# Editing an antibody against a bacterial cold-shock domain

The target is a bacterial CSD domain-containing protein, where CSD stands for cold-shock domain. The sequence shown may be one domain of the full protein.

Target sequence: MKKRHTYDGEVKFFDPIKGFGFIKPNNKMDDLFFHTSAVVGEEVNDGDEVEFEVGQGPNGACAIHVKLIL

The binder is an antibody Fv, with heavy (VH) and light (VL) variable domains.

Starting design: VH: QITLKESGPTLVKPTQTLTLTCTVSGFSLTSYSVNWIRQPPGKALEWLGVILRKGKTLYNAAFMSRLTITKDNSKNQVVLTMNNMDPVDTATYYCARLFHKKSSYYLDYWGQGTLVTVSS VL: DIQMTQSPSSLSASVGDRVTITCKASQDVEDDVAWYQQKPGKAPKLLIYDASTRYTGVPDRFSGSGYGTDFTFTISSLQPEDIATYFCQQLYRTPFTFGQGTKLEIK

Here is the predicted structure of the unmutated complex.
């Protein structure tokens, strides 16, 4: 059984042409950058509820395994 | 007690629009998504679509051009509308609650289903 | 779309037998697989979720395993009340597709 530190949040914005966006976490964490390649499963858009994990990007913490909450 | 129940016409003529209502009890549509699934007689289950708790919809592309799912949270109702019905759309139609926990999903409660026959 | 290919299509077994049903996903679905029992004229009833977790109230004789693309559902000792059709479903990505089902009969 796989256990992961997953967080919940809302897509603050997503630009599908530029291939990135930001998530506003539901907890006290700062907004997190995510690249479109981090999205798993369904596409996400502004205002969507998402689950994600925290990974490390070139400019600090970012969201990875970003999944639409159904 | 959590329940879902499908209601609507059981006989539809080809080209007509089917409207089915799923009435839910024991949970809030603001907290859980509801899916529509159908099963042609003697065949596999086909997933049609889902309406999320915030009202976003996702549809099976095979049906997307003629399928609409809406809801009224205060009435505890989810409505399926399918245009241009054809005899191949004859099936039992189910609504089911989608349970979400972390990265897990499953359909934990189903309605009893309603058979819709499409014929002249 | 992700296809779930279930086998066998039907099988007949005796009370007390071990029964095994498999599903193969056309793509990696991690452990996002559920198994359902459907009796004639009834809605499916959830038995297993996350490939291997029994849903509440489901007898211990029902089990599942797998990760990725290959999934197995087992009834360890078949009972008369287990006559039904069994379906797998992936819940990794929409459309949440089902296997074509396995019709289980008792000799």

The site combines strands carrying E10, G47, D48, E49 and E51 with loops carrying T6, V40 to E43, H65 and K67 to L70. Much of it is acidic, while L68, I69 and L70 give the target chain a hydrophobic end.

Numbering is sequential along each chain rather than following an antibody scheme. Binder residues are marked VH or VL, and unmarked residues belong to the target. Each trial edits the best design so far, called the reference, and is compared with it. All structures and binding effects here are computed estimates that would need confirming by experiment.

## Trial 1: VH Y105W

VH Y105, in CDR-H3, lies against L70 and hydrogen-bonds to the backbone of L68 and L70. With tryptophan in its place, predicted binding is about the same. The larger ring covers L68, I69 and L70 without those hydrogen bonds, and VH K56 loses its packing against D48. Added hydrophobic contact may offset the losses. The starting design remains the reference.

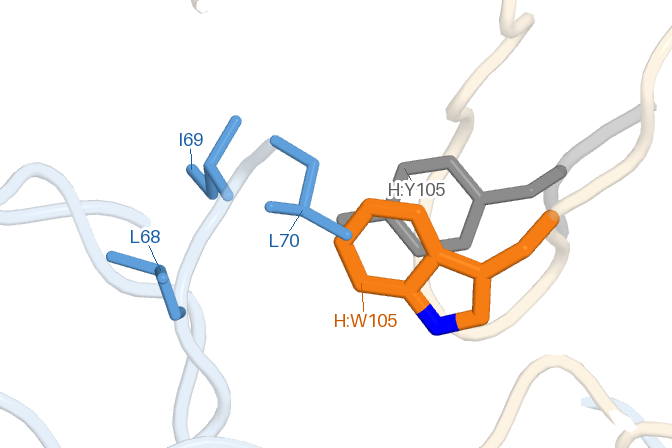
VH Y105W is shown with the old side chain in gray, the new one in orange, and target L68, I69 and L70 in blue. These views use one predicted model apiece and draw its polar contacts as dashes; the text counts only contacts that most of the models share.

## Trial 2: VH Y105F/VL F96Y

This pair removes the hydroxyl from VH Y105 and adds one to VL F96, a CDR-L3 residue that also rests on L70. The design ranks level with the reference and is not kept. Both new rings still meet L70, but VH F105 makes no hydrogen bonds to the target backbone. As in the first trial, the tyrosine's bonds appear dispensable.

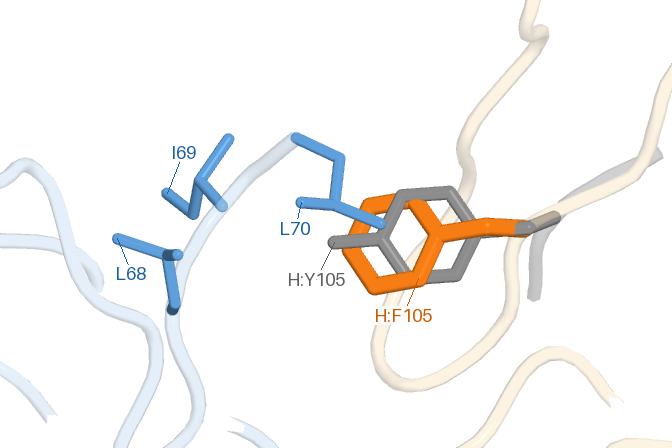
VH Y105F is shown beside target L68, I69 and L70.

## Trial 3: VH S33M

VH S33, a small CDR-H1 residue that hydrogen-bonds to the backbone of L70, becomes methionine. Predicted affinity falls sharply, and the edit is dropped. The model finds no reliable arrangement of the complex, so there are no new contacts to inspect. One possibility is that a long side chain crowds the end of the target chain.

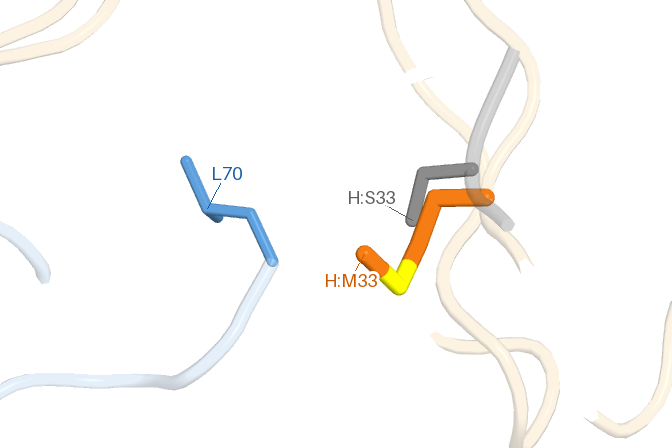
VH S33M is shown with target L70.

## Trial 4: VH S33Q/VL T94N

Glutamine replaces VH S33 next to L70. Asparagine replaces VL T94 in CDR-L3, which lies against E42 and hydrogen-bonds to it through both backbone and side chain. Predicted binding is much weaker, so the reference stands.

VH Q33 touches L70 and keeps the bond to its backbone. VL N94 retains its packing and backbone bond with E42 but loses the side-chain bond, while VL Y67 gains contact with M1. The lost bond or the extra bulk at VH 33 could be responsible, and this trial cannot separate them.

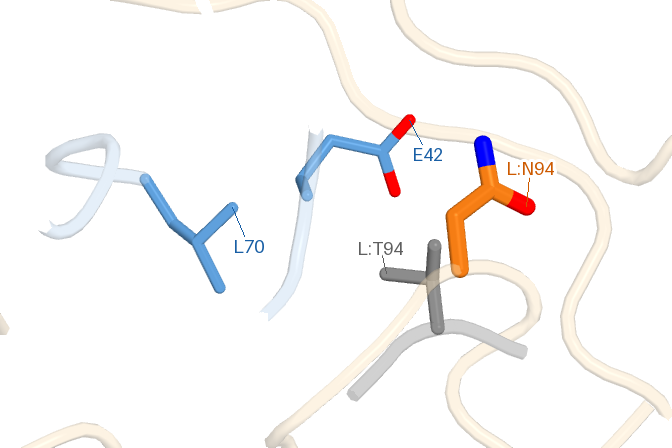
VL T94N is shown with target E42 and L70.

## Trial 5: VH R53N/VL Y92M

VH R53 in CDR-H2 forms a salt bridge with E49, and VL Y92 in CDR-L3 leans on V40. Changing them to asparagine and methionine has a neutral predicted effect, and neither edit is kept. VH N53 hardly reaches E49, but VH K54 takes up a salt bridge there, which may compensate. VL M92 preserves the V40 contact. The VH S33 bond to L70 and the VH K56 packing against D48 disappear.

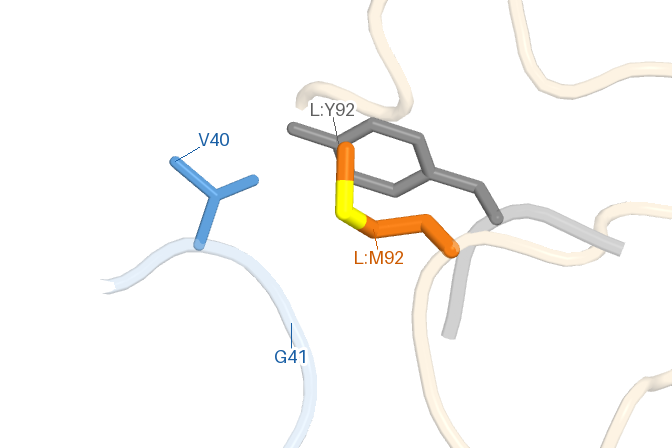
VL Y92M is shown beside target V40 and G41.

## Trial 6: VH K54Q/VL T94Y

VH K54, which pairs with E10 and lies along E49, becomes neutral glutamine. VL T94, the partner of E42, becomes tyrosine. By the model, this design is far less likely to bind, and it is set aside. No dependable structure emerges to explain why. Removing a positive charge beside acidic strands and forcing a large ring against E42 are both plausible costs.

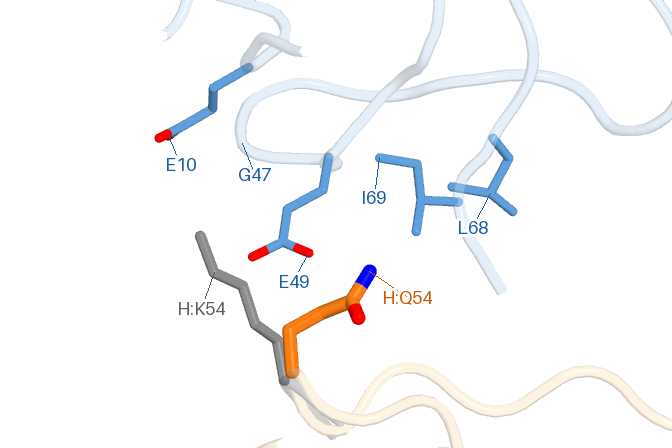
VH K54Q is shown with target E10, G47, E49, L68 and I69.

## Trial 7: VH S103W

VH S103 in CDR-H3 only grazes E51 and K67. With tryptophan there, predicted affinity rises, and this design becomes the reference.

VH W103 spreads across K2, T6, E51, F52, E53, H65 and K67. It hydrogen-bonds to T6, and its backbone bonds to K2 and E51. Elsewhere, VL D50 gains a salt bridge with K2, and VL R93 meets E42. The benefit could come from the ring's broad contact, the newly engaged loop backbone, or both.

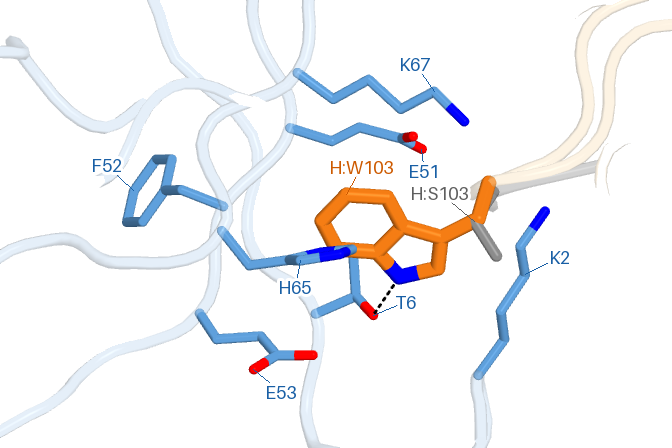
VH S103W is shown among target K2, T6, E51, F52, E53, H65 and K67.

## Trial 8: VH S33T/Y105R

In the new reference, VH S33 makes only slight contact with L70, while VH Y105 lies against K67 and L70 and bonds to the L68 backbone. With threonine and arginine in their places, the design ranks higher, and both edits are carried forward.

VH T33 now nestles against L70. VH R105 keeps the tyrosine's contacts and adds a salt bridge with E42, although it sits near the like-charged K67. VH L52 gains contact with L68, and VH H100 bonds to the L70 backbone. Contacts lapse between VL D50 and K2, VL Y92 and G41, and VH L58 and E42. A snugger fit around L70 and the new charge pair may outweigh those losses, but neither edit is tested alone.

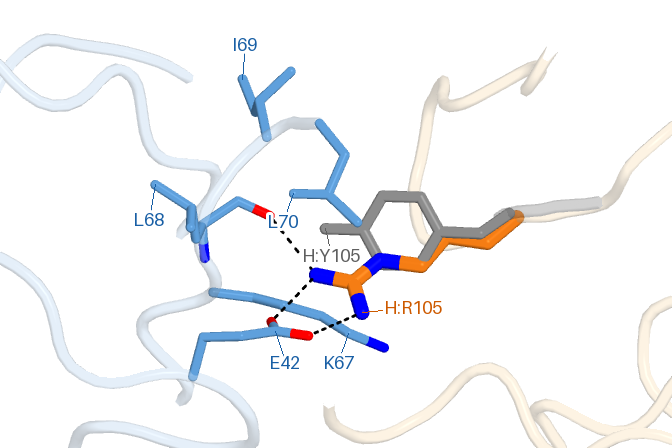
VH Y105R is shown with target E42, K67, L68, I69 and L70.

## Trial 9: VH T57K

VH T57 in CDR-H2 has no lasting contact with the target. Replacing it with lysine leaves predicted affinity essentially unchanged, and the reference stays. The lysine finds no partner either, though VL D50 regains its salt bridge with K2. Positive charge seems to offer little unless it reaches an acidic residue.

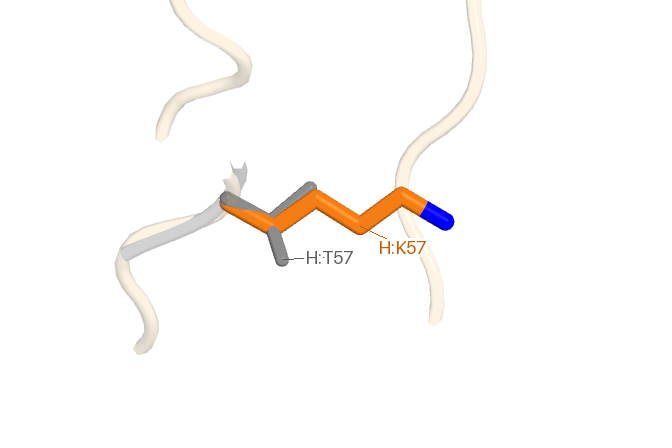
VH T57K is shown with no target residue close enough to draw.

## Trial 10: VL D31Y

VL D31 in CDR-L1, also without a regular target partner, becomes tyrosine. The design ranks about the same and is not retained. The ring reaches M1, but contact with a possibly mobile terminal residue outside the main site may be worth little.

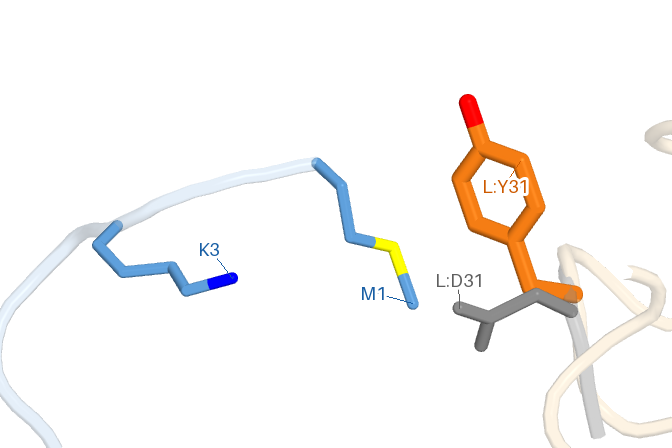
VL D31Y is shown near target M1 and K3.

## Trial 11: VL R93W

VL R93 in CDR-L3 rests against G41 and is changed to tryptophan. The predicted effect is strongly negative, so arginine stays.

VL W93 still touches G41, and VL T94 gains a hydrogen bond to E42. However, VH R105 loses its salt bridge with E42, and VL E30 loses its hydrogen bond to H65. The bulky ring may shift neighboring loops, and removing a positive charge near acidic residues may add to the cost. An edit can preserve its own contact while disturbing others.

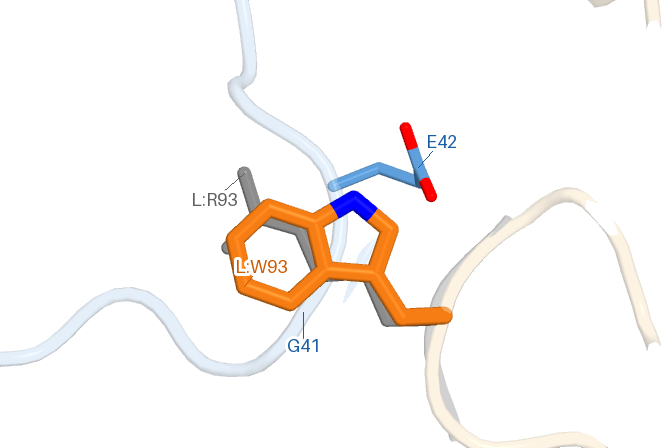
VL R93W is shown beside target G41 and E42.

## Trial 12: VH W103G/VL Y92F

VH W103 covers T6, E51, F52, E53, H65 and K67, with a hydrogen bond to T6 and a backbone bond to E51. It becomes glycine, while VL Y92, against V40 and G41, becomes phenylalanine. Predicted binding is stronger, making this the reference.

VH G103 keeps only the backbone bond to E51, VL F92 still covers V40 and G41, and VH R105 no longer lies against K67. These contacts do not explain the gain. Tryptophan and glycine share an E51 backbone bond that the original serine lacks, so loop placement may matter more than side-chain size. The benefit could equally come from removing the hydroxyl at VL 92.

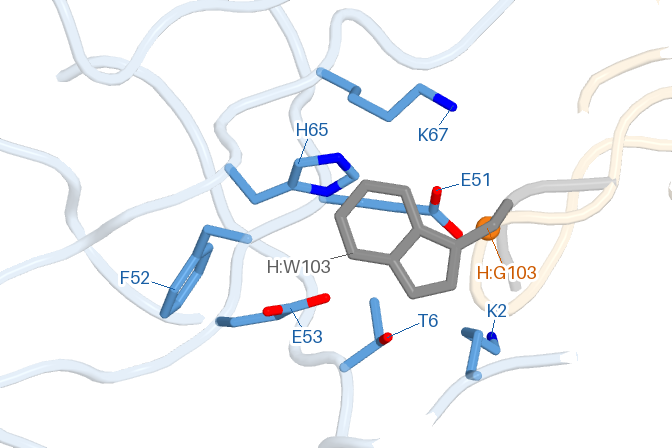
VH W103G is shown among target K2, T6, E51, F52, E53, H65 and K67.

## Trial 13: VH K102G/VL D32E

VH K102 in CDR-H3 bonds to E51 through its backbone, and VL D32 in CDR-L1 forms a salt bridge with K67. With glycine and glutamate in their places, predicted affinity holds steady, and the reference is unchanged. Both interactions survive, probably because one needs no side chain and the other keeps its negative charge. VL T94 gains a hydrogen bond to E42, while VH R105 loses its bond to L68.

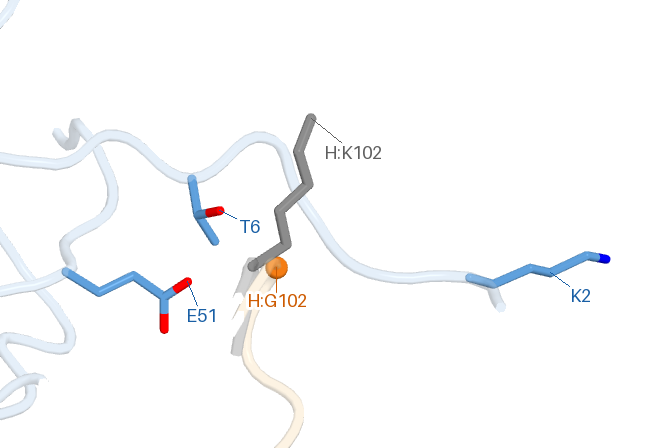
VH K102G is shown with target K2, T6 and E51.

## Trial 14: VH L58G/VL F96R

VH L58 in CDR-H2, which just brushes E42, L68 and L70, becomes glycine. VL F96, resting on L70, becomes arginine. The design ranks lower and is discarded.

VL R96 maintains contact with L70 and forms a salt bridge with E42, but VH R105 loses its own bridge there. VL T94 trades packing for a hydrogen bond at E42, and the VH K102 backbone releases E51. The arginines may compete for the same carboxylate, although glycine could also loosen CDR-H2.

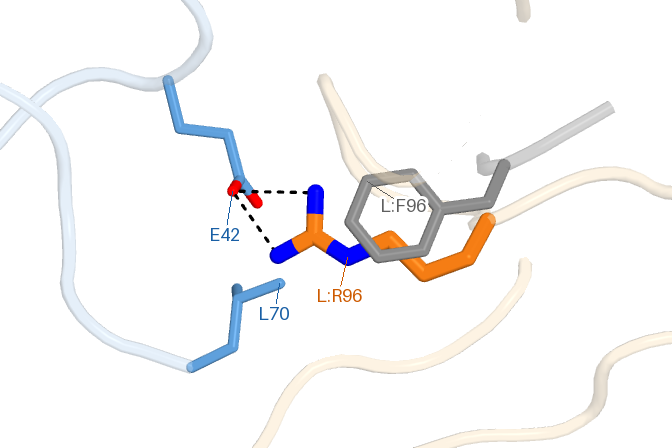
VL F96R is shown with target E42 and L70.

## Trial 15: VH R53H/K101Y

Histidine replaces VH R53, the salt-bridge partner of E49, and tyrosine replaces VH K101, a CDR-H3 residue that scarcely reaches E51. By the model, the design is about as likely to bind as the reference, and it is not adopted.

VH H53 only skims E49 and L70, while VH Y101 meets M1. VH R105 and VL D50 gain contact with K67 and K2, respectively, and VH K102 loses its E51 bond. Together with trial 5, this suggests that the VH R53 salt bridge is not essential.

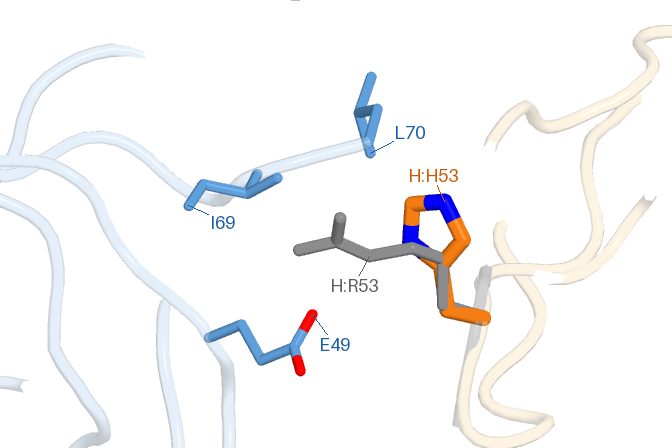
VH R53H is shown with target E49, I69 and L70.

## The final design

The best design comes from trial 12 and carries VH S33T/S103G/Y105R and VL Y92F relative to the start. Its predicted binding is far stronger than the starting design's, and its interface is modelled with confidence.

Final design: VH: QITLKESGPTLVKPTQTLTLTCTVSGFSLTSYTVNWIRQPPGKALEWLGVILRKGKTLYNAAFMSRLTITKDNSKNQVVLTMNNMDPVDTATYYCARLFHKKGSRYLDYWGQGTLVTVSS VL: DIQMTQSPSSLSASVGDRVTITCKASQDVEDDVAWYQQKPGKAPKLLIYDASTRYTGVPDRFSGSGYGTDFTFTISSLQPEDIATYFCQQLFRTPFTFGQGTKLEIK

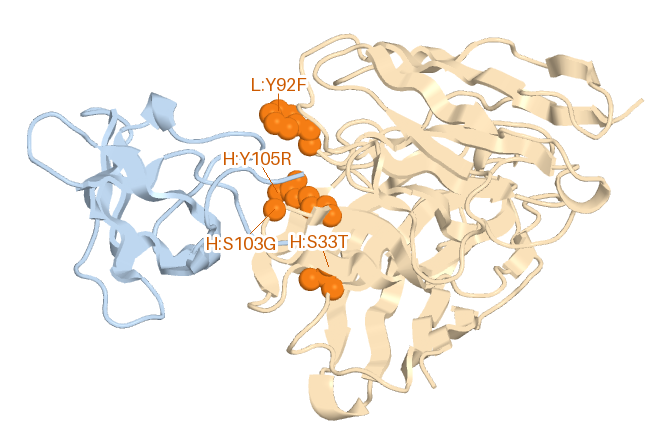
The final complex is shown with the target in pale blue, the binder in pale orange, and side chains that differ from the start as orange spheres.

## What this target wants from a binder

The predictions favor a close fit around L70, supplied by VH T33, VH L52, VH L98, VH R105 and VL F96, with VH H100 bonding to the L70 backbone. A small side chain appears to suit VH 33, since both designs with longer ones rank far lower.

Around this core, they favor charges that reach a partner: VH K54 at E10, VH K56 at D48, VH R105 at E42, and either acidic residue at VL 32 facing K67. CDR-H3 holds E51 partly through its backbone, so glycine can serve at VH 102 or VH 103. Along V40 to E42, the preferred arrangement is a hydrophobic residue at VL 92, arginine at VL 93 and threonine at VL 94. VH 53 is more tolerant.

The predictions argue against tryptophan at VL 93. From paired edits only, they also caution against replacing VL T94, neutralizing VH K54, or bringing a competing arginine to E42. Extra contact with M1 and charge without a partner offer no clear predicted gain.